Biochemist: Which surface of the target does this binder cover?

Structural biologist: A face of beta strands and the loops beside it, on the copper chaperone PCu(A)C from Hyphomicrobiales. The structures are computed, and every effect on binding is a prediction rather than a measurement.

Biochemist: Here is the target sequence, which may be one domain of the protein: MRHCLTSPAARKIPTAKAKKLLPLLLTTTFITFCGATVASAAEVSIGDLKLSDSCIRAMLPGAQVAGGYLTITNTGQTADRLIAVSSERSGKAQIHEMAMDDDVMIMRELPEGLDIPAHESVKLAPGGYHLMLMDIADPLKEGQVSKVTLNFEKSGPVEIDVTVGPVAGSCLSQPS

The starting design is a helical minibinder of 75 residues: SEEKRKEIVKLILKFRKLVDKELKGFSDEEIREVKSLVSDFILNNGDSESVEMIEKKAQAYYERLIKEAKERKAQ

Folding the sequences together gives this model.
Amino acid sequence: MRHCLTSPAARKIPTAKAKKLLPLLLTTTFITFCGATVASAAEVSIGDLKLSDSCIRAMLPGAQVAGGYLTITNTGQTADRLIAVSSERSGKAQIHEMAMDDDVMIMRELPEGLDIPAHESVKLAPGGYHLMLMDIADPLKEGQVSKVTLNFEKSGPVEIDVTVGPVAGSCLSQPS
Amino acid sequence: SEEKRKEIVKLILKFRKLVDKELKGFSDEEIREVKSLVSDFILNNGDSESVEMIEKKAQAYYERLIKEAKERKAQ
């Protein structure tokens, strides 16, 4: 994870990170261990909530939807609730869960939103809860960054930059 | 794996063609919505299940979606 990245708009930090800290006492070009201290997925905080491991799937040809995932950790003493989601790239976004109905796996929207209990982490991941970004006219391509706004009942809205991963499989971690 | 990802994509395309066939005559919006639901369903199961199991589950969900769409239109 890295540093110089305490900005609320994490997306702009990457342009400045990786700078060489010490040009030359050491005279090793490799010694750019002046290394960024930043790792892959950015963590964003709002109030007592921490948002991490976010990603969006790239879209199939002709598709107008994309799935989104993240981990929401509540370090506070009171529960919160994710009540709405929006994105600049989609005309509509919903919070969905996979559920069993009469022995059939279905998807359904959570109209009341998703509870985030005190002192717990809630993972939106394949097979469980997820974000469904809909009505996307300009397809999301792997490697792009897209802005997503999450609206929490108590903590309020927060905008995060989310990297678009591959079409199939887990986004940031892609185990076979 | 890369091979599993390709199989998942083929499965999604298969169901999208089935939706086009079964909902012929429905509005473009209705067809896109059902395709989107099936595609999202398959992708959300893709990491944790074999392709065979994903196909079985998707078949069942697809059948439910088609039935519901036809019932709404028949009213």
């Amino acid at each position: 994870m890295r540093h110089c990245l305490t900005s609320p708009a994490a997306r702009k930090i990457p342009t400045a990170k990786a700078k060489k800290l010490l040009p030359l006492l050491l005279t090793t070009t490799f010694i750019t261990f002046c290394g960024a201290t930043v790792a892959s997925a950015a963590e964003v905080s709002i109030g007592d909530l921490k948002l991490s491991d976010s990603c969006i799937r790239a879209m199939l040809p002709g598709a107008q939807v994309a799935g989104g995932y993240l981990t929401i950790t509540n370090t506070g003493q009171t529960a919160d609730r994710l009540i709405a989601v929006s994105s600049e790239r989609s005309g509509k976004a919903q919070i969905h869960e996979m559920a069993m109905d009469d022995d059939v796996m279905i998807m359904r929207e959570l109209p009341e939103g998703l509870d985030i209990p005190a002192h717990e982490s809630v993972k939106l991941a394949p097979g469980g809860y997820h974000l469904m970004l809909m009505d996307i006219a300009d397809p999301l391509k792997e490697g792009q960054v897209s802005k997503v706004t999450l609206n929490f009942e108590k903590s309020g809205p927060v905008e995060i930059d989310v990297t678009v991963g591959p079409v199939a499989g887990s986004c940031l971690s892609q185990p076979s | 794996s890369e091979e599993k990802r390709k199989e998942i994509v083929k499965l999604i395309l298969k169901f999208r063609k089935l939706v086009d066939k079964e909902l012929k005559g429905f509005s473009d919006e209705e067809i896109r919505e059902v395709k989107s639901l099936v595609s999202d369903f398959i992708l959300n199961n893709g990491d944790s299940e074999s392709v065979e199991m994903i196909e079985k589950k998707a078949q069942a969900y697809y059948e439910r979606l088609i039935k519901e769409a036809k019932e709404r239109k028949a009213q």

Each step is compared with the reference, the best design so far. Judge the Asp40Leu/Tyr61Thr/Arg64Tyr variant: does binding to the target drop?

Structural biologist: Yes, it is predicted to drop. Binder position 40 lies in helix 2, and positions 61 and 64 in helix 3. Neither the start nor this variant can be placed reliably on the target, so contacts offer no explanation. The start remains the reference.

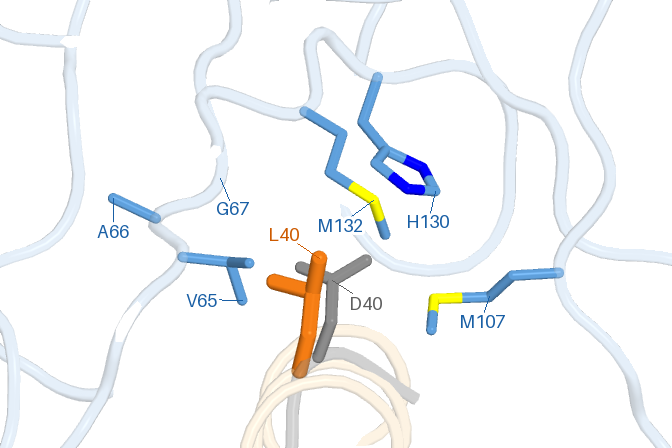
Asp40Leu, with the old side chain gray, the new one orange, and target residues including Val65, Met107 and Met132 blue. Only one of the repeated predictions is pictured each time, with dashes for its possible hydrogen bonds; the text counts only contacts that most of the models share.

Biochemist: Does Asp40Leu alone weaken or strengthen the association?

Structural biologist: It strengthens it greatly in the predictions, and this variant becomes the reference. The binder now takes a defined position, with Leu40 against the target's Val65, Ala66, Met107 and Met132. That greasy patch probably suits leucine better than a charged aspartate, which is costly to bury. By inference, one or both helix 3 replacements cancel this benefit in the previous step.

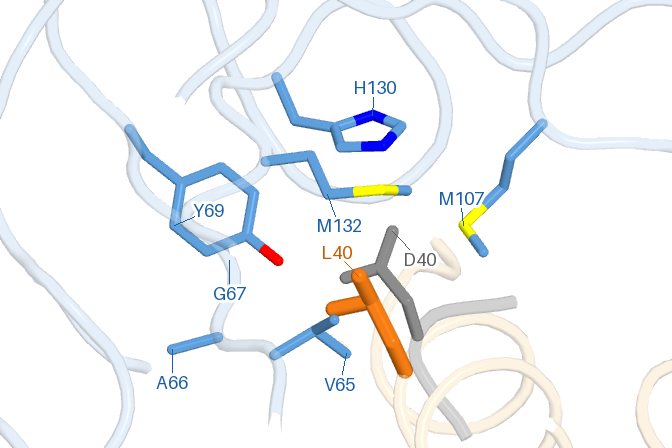
Asp40Leu among target residues including Val65, Ala66, Met107 and Met132.

Biochemist: Does Arg16Asn impair binding?

Structural biologist: No, predicted binding is about the same. Arg16, in binder helix 1, hydrogen-bonds to the backbone of target Pro61, whereas asparagine finds no lasting partner. Binder Leu40 also loses touch with target Ala66. Neither contact seems essential, and the reference is unchanged.

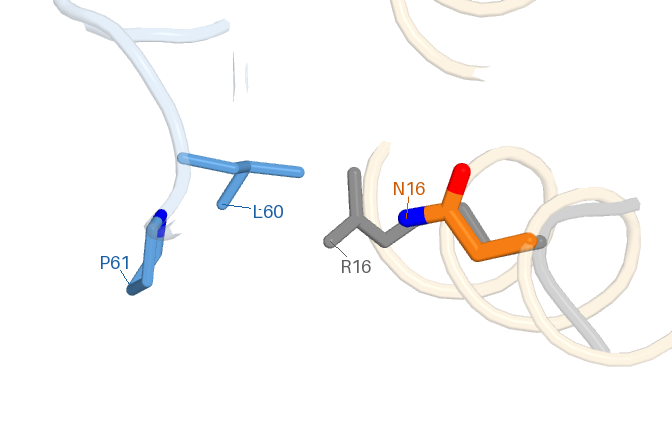
Arg16Asn beside target Leu60 and Pro61.

Biochemist: Tell me whether Gly46Leu affects how the binder binds.

Structural biologist: It seems to: modelled binding weakens, so the reference stands. Gly46, in binder helix 2, only grazes target Pro126 and Gly127, while leucine rests on target Ala168. Binder Leu40 again leaves target Ala66, but that is harmless with Arg16Asn, so the contacts don't explain the decline.

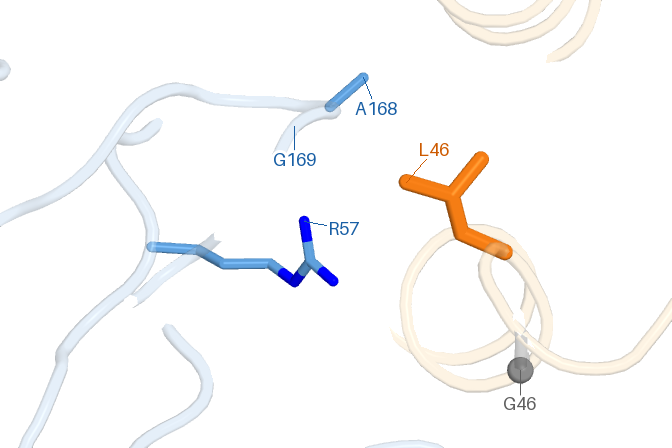
Gly46Leu near target Arg57, Ala168 and Gly169, with the old binder laid onto the new pose.

Biochemist: I'm deciding whether to order Arg16Asn/Asn45Leu/Gly46Leu. Does it bind better or worse than the reference?

Structural biologist: Better, by prediction, and all three replacements join Leu40 in the new reference. In binder helix 2, Asn45 only brushes target Met98, Pro126 and Gly127, whereas Leu45 packs against target Met98 and Met105. Binder Leu46 lies on target Val167 and Ala168, and binder Asn16 hydrogen-bonds to the backbone of target Gly62. The binder shifts, bringing its Ile8 and Val9 onto target Leu60, while its Arg32 and Ser36 let go of target Gln64.

Leucine plausibly suits the two methionines, and the other two replacements don't help singly. But Asn45Leu is not seen alone, so the credit belongs to the combination.

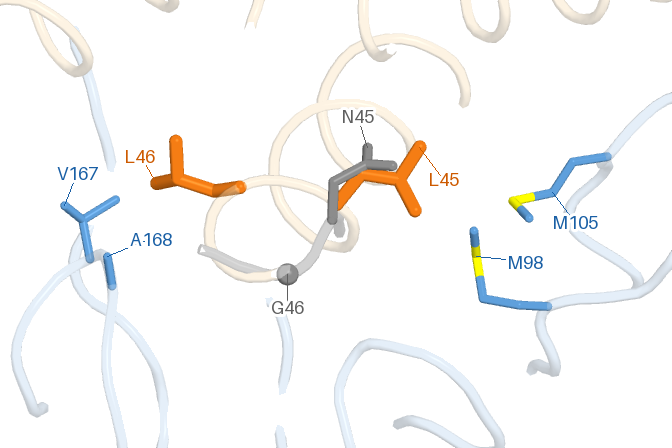
Asn45Leu/Gly46Leu with target Met98, Met105, Val167 and Ala168, the old binder laid onto the new pose.

Biochemist: Does Asn44Tyr make the association less stable?

Structural biologist: Yes, it is expected to be much less stable. Asn44, in binder helix 2, hydrogen-bonds to target Tyr69 and His130 and leans on target Met98. Tyrosine touches all three but makes neither hydrogen bond, and binder Leu45 loses its hold on Met98. The site appears to favor a compact polar group, and a new salt bridge from binder Glu33 to target Lys92 doesn't compensate. Asn44 stays.

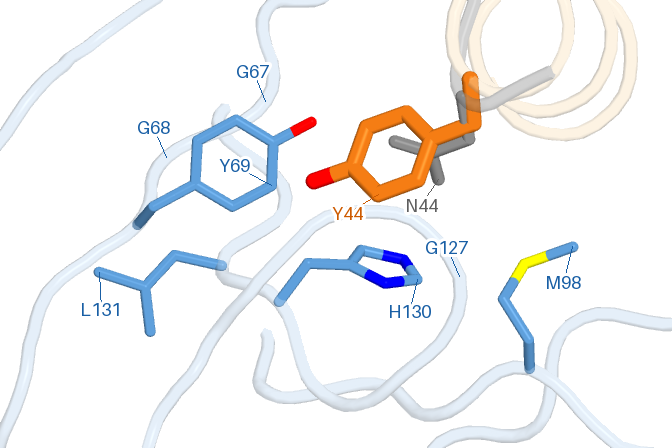
Asn44Tyr among target residues including Tyr69, Met98 and His130.

Biochemist: Judge the Leu40Phe variant: does binding drop?

Structural biologist: Yes, computed binding drops sharply. Phenylalanine keeps leucine's target partners, Val65, Met107 and Met132, and adds Ala66, Gly67 and His130. Yet binder helix 1 loses contacts along the target loop from Leu60 to Gly62. The larger ring may keep the rest of the binder from seating well, so touching more residues need not mean a better fit. Leu40 stays.

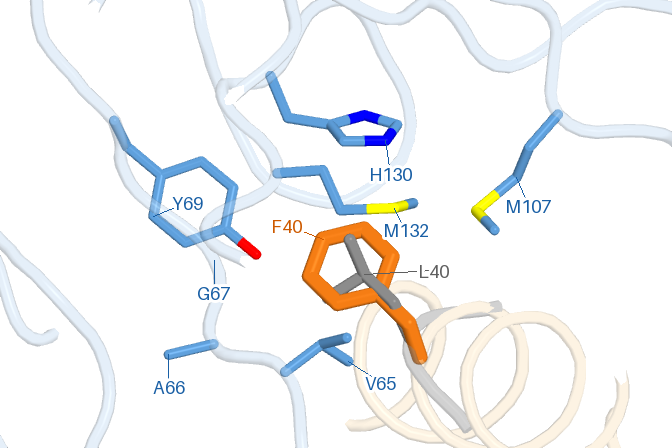
Leu40Phe among target residues including Val65, Met107, His130 and Met132.

Biochemist: Does Phe41Leu weaken or strengthen the association?

Structural biologist: It weakens it greatly in the models, so Phe41 is retained. Either side chain reaches from binder helix 2 to target Met98, Met105, Ile106 and Met107, but with leucine, helix 1 again loses loop contacts. A broad aromatic face probably covers this methionine-rich patch better, though the unchanged partners can't establish that.

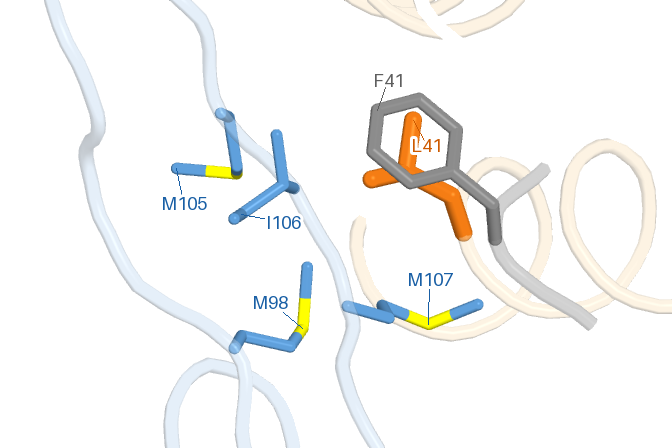
Phe41Leu against target Met98, Met105, Ile106 and Met107.

Biochemist: Does Leu13Phe/Arg32Met/Tyr61Phe impair binding?

Structural biologist: Yes, predicted binding is severely impaired, and none is kept. Binder position 13, in helix 1, hardly reaches the target either way. In helix 2, Arg32 trades a salt bridge with target Asp135 for methionine packing on target Gly62 and Gln64. Binder Phe61 sits on target Ile106 and Met107, as tyrosine does. The binder shifts, and its Ile8 and Val9 leave target Leu60. The lost charge pair may matter, but its share can't be separated.

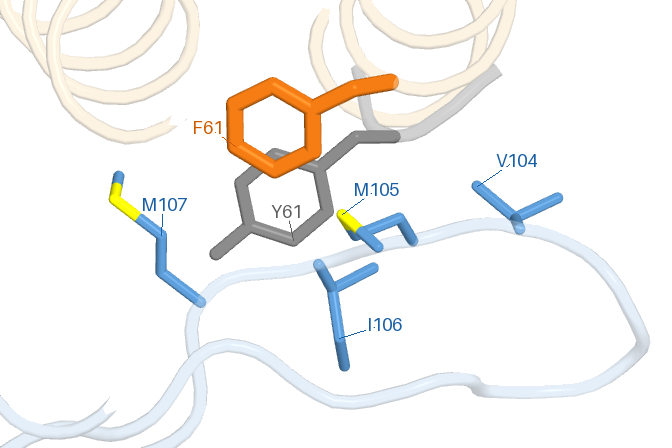
Tyr61Phe beside target Val104, Met105, Ile106 and Met107.

Biochemist: Tell me whether Leu40Glu/Asn44Gly/Leu46Arg affects binding.

Structural biologist: It seems to: modelled binding is far weaker, and the reference stands. The binder sits in a different pose. Its Glu40 abandons leucine's patch, hydrogen-bonding to target Tyr69 and lying against target Met98 and His130. Its Gly44 lacks asparagine's hydrogen bonds, and its Arg46 bonds to the backbone of target Met107 instead of covering Val167 and Ala168. Charging two nonpolar contacts while removing a polar anchor probably undoes the original fit.

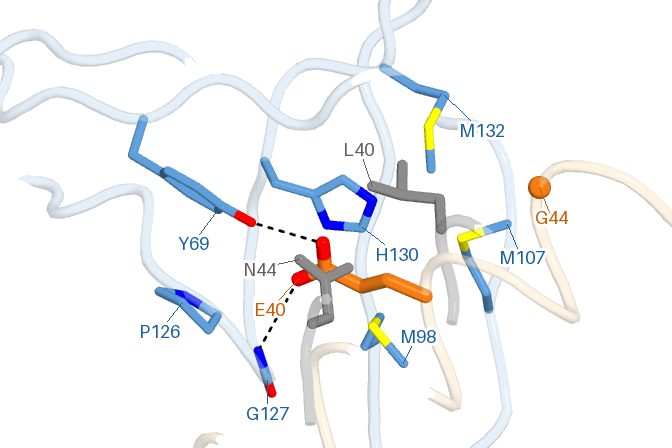
Leu40Glu/Asn44Gly among target residues including Tyr69, Met98, His130 and Met132.

Biochemist: Suppose I order Asn16Ser/Leu43Val/Arg64Lys. Does it bind better or worse than the reference?

Structural biologist: Worse, by prediction, so it isn't carried forward. Binder Ser16 loses the hydrogen bond to target Gly62. In helix 2, Val43 gives up leucine's packing on target Leu60, although its backbone bonds to target Arg57. Binder Lys64 keeps arginine's salt bridge with target Asp101, but not its hydrogen bond to that residue's backbone or its packing on target Val104. Shorter reach could matter at any of the three.

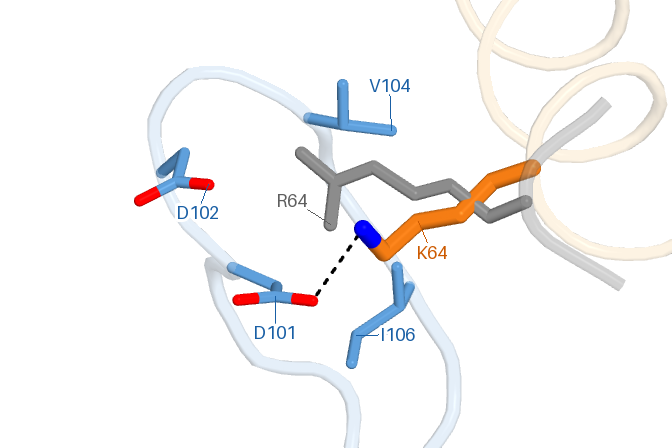
Arg64Lys near target Asp101, Asp102, Val104 and Ile106.

Biochemist: Does Arg64Val make the association less stable?

Structural biologist: Yes, computed stability falls steeply. Valine only skims target Val104 and offers target Asp101 neither a salt bridge nor a hydrogen bond. Binder Ile8 and Val9 also come off target Leu60. This single replacement suggests that arginine's length and positive charge are valuable here, and Arg64 stays.

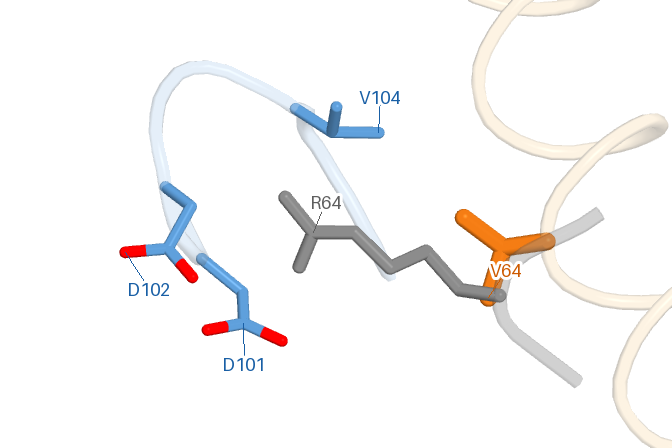
Arg64Val near target Asp101, Asp102 and Val104.

Biochemist: Judge Leu40Ile/Leu46Phe/Tyr61Phe: does binding drop?

Structural biologist: Yes, a large drop is predicted, leaving the reference as it is. Binder Ile40 keeps leucine's partners and adds target Ala66, binder Phe46 exchanges target Val167 for Gly169, and binder Phe61 keeps tyrosine's packing. Helix 1 rearranges its loop contacts. All three new residues are hydrophobic, so shape or the missing tyrosine hydroxyl may be responsible, but no single cause is isolated.

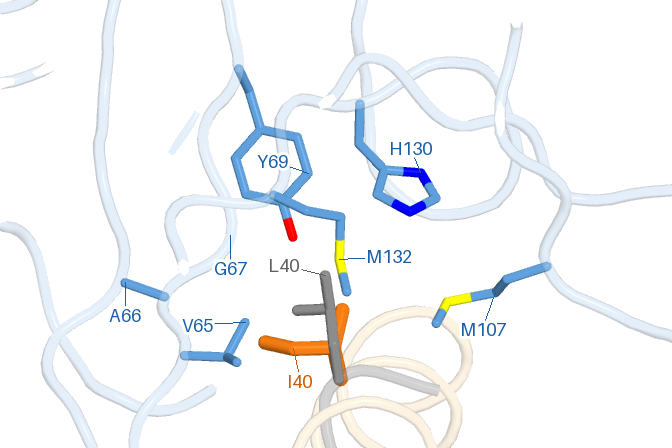
Leu40Ile among target residues including Val65, Ala66, Met107 and Met132.

Biochemist: Does Leu37Asn/Asn44Gly/Arg64Tyr weaken or strengthen the association?

Structural biologist: It is expected to weaken it greatly, and it is set aside. In the reference, Leu37 of binder helix 2 rests on target Met132, while binder Asn44 and Arg64 supply polar links. The variant has no dependable placement, so I can only infer that losing these interactions together is too costly.

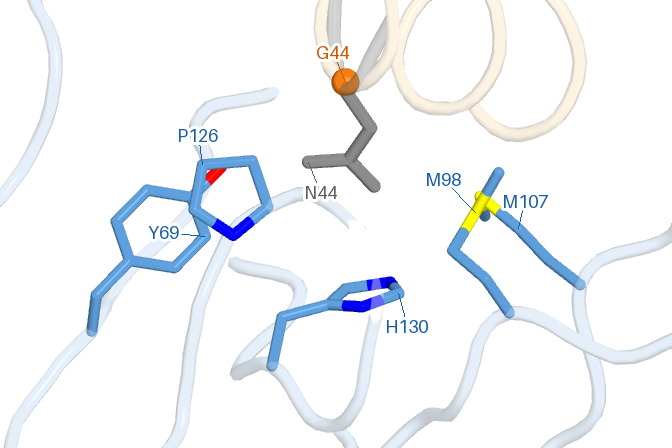
Asn44Gly near target Tyr69, Met98 and His130, with the variant laid onto the earlier design's pose.

Biochemist: Does Tyr61Val impair binding?

Structural biologist: Yes, heavily, according to the models. Binder Tyr61 lies on target Ile106 and Met107, whereas valine makes only glancing contact with target Val104 and Met105. The binder shifts, and its Ile8 and Val9 lose their loop contacts. Valine is probably too short to span the gap from helix 3, so Tyr61 stays.

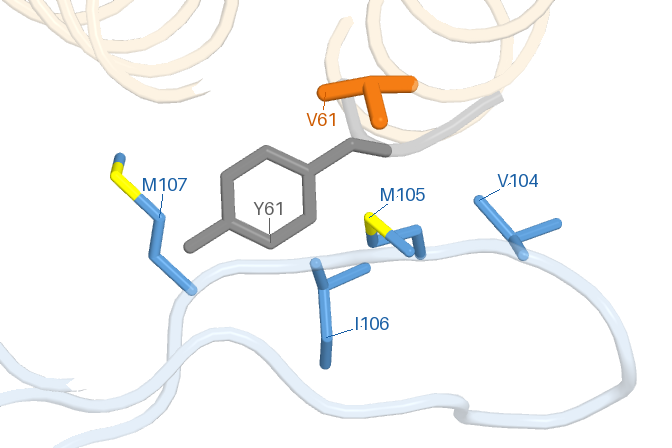
Tyr61Val beside target Val104, Met105, Ile106 and Met107.

Biochemist: Tell me whether Ile8Val/Glu33Leu/Phe41Arg affects binding.

Structural biologist: It seems to: predicted binding is much weaker, and none is kept. In binder helix 1, Val8 scarcely reaches isoleucine's partner, target Leu60. In helix 2, Leu33 touches target Met134, as glutamate does. Binder Arg41 retains target Met98 and Met105 but loses Ile106 and Met107, and binder Asn44 loses its hydrogen bond to target His130. A charge on that nonpolar patch is a plausible cause, though the other replacements may contribute.

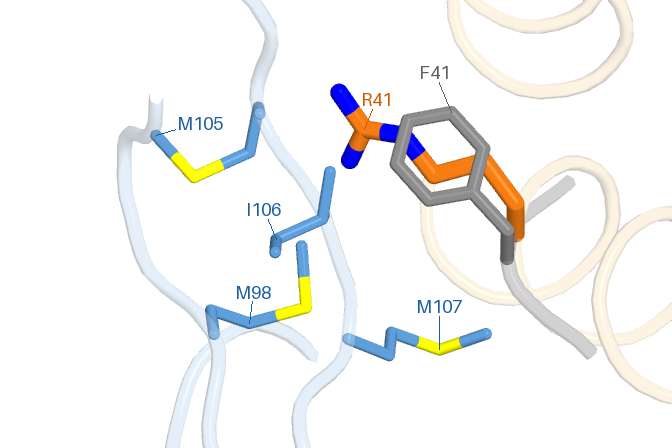
Phe41Arg with target Met98, Met105, Ile106 and Met107.

Biochemist: Which design ranks best overall?

Structural biologist: The Arg16Asn/Asp40Leu/Asn45Leu/Gly46Leu variant, which is predicted to bind far better than the start and has a confidently modelled interface.

Its sequence is: SEEKRKEIVKLILKFNKLVDKELKGFSDEEIREVKSLVSLFILNLLDSESVEMIEKKAQAYYERLIKEAKERKAQ

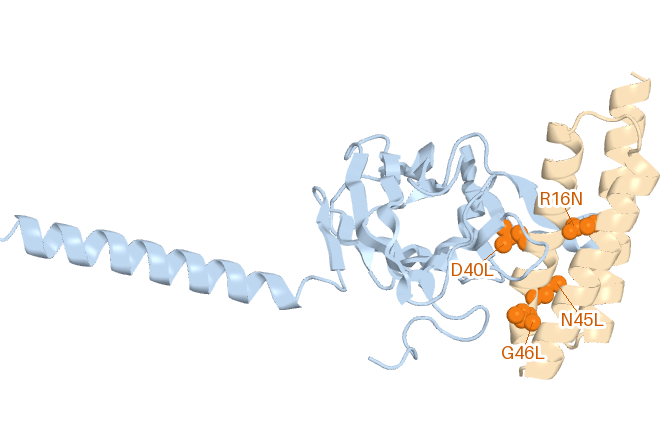
The whole final complex, with the target pale blue, the binder pale orange, and the side chains that differ from the start as orange spheres.

Biochemist: So what does this target want from a binder?

Structural biologist: The predictions favor a helix 2 that lays well-fitted hydrophobic side chains on the target's methionine-rich strands. That means binder Leu40 on target Val65, Met107 and Met132, and binder Phe41 on target Met98 and Met105 through Met107. From helix 3, binder Tyr61 adds a ring over target Ile106 and Met107. Binder Leu45 and Leu46 extend the packing, though they are favored only as a set with Asn16.

Two polar anchors are favored as well: the compact amide of binder Asn44 for target Tyr69 and His130, and the long, positive binder Arg64 for target Asp101. Many weaker variants also lose helix 1 contacts around target Leu60, although that could be a symptom of poor seating.

On the binder, the models argue against an acid or a bulky ring at 40, tyrosine at 44, and smaller aliphatic side chains in place of Phe41, Tyr61 or Arg64. Extra hydrophobic contact is predicted to help only where its size and shape fit.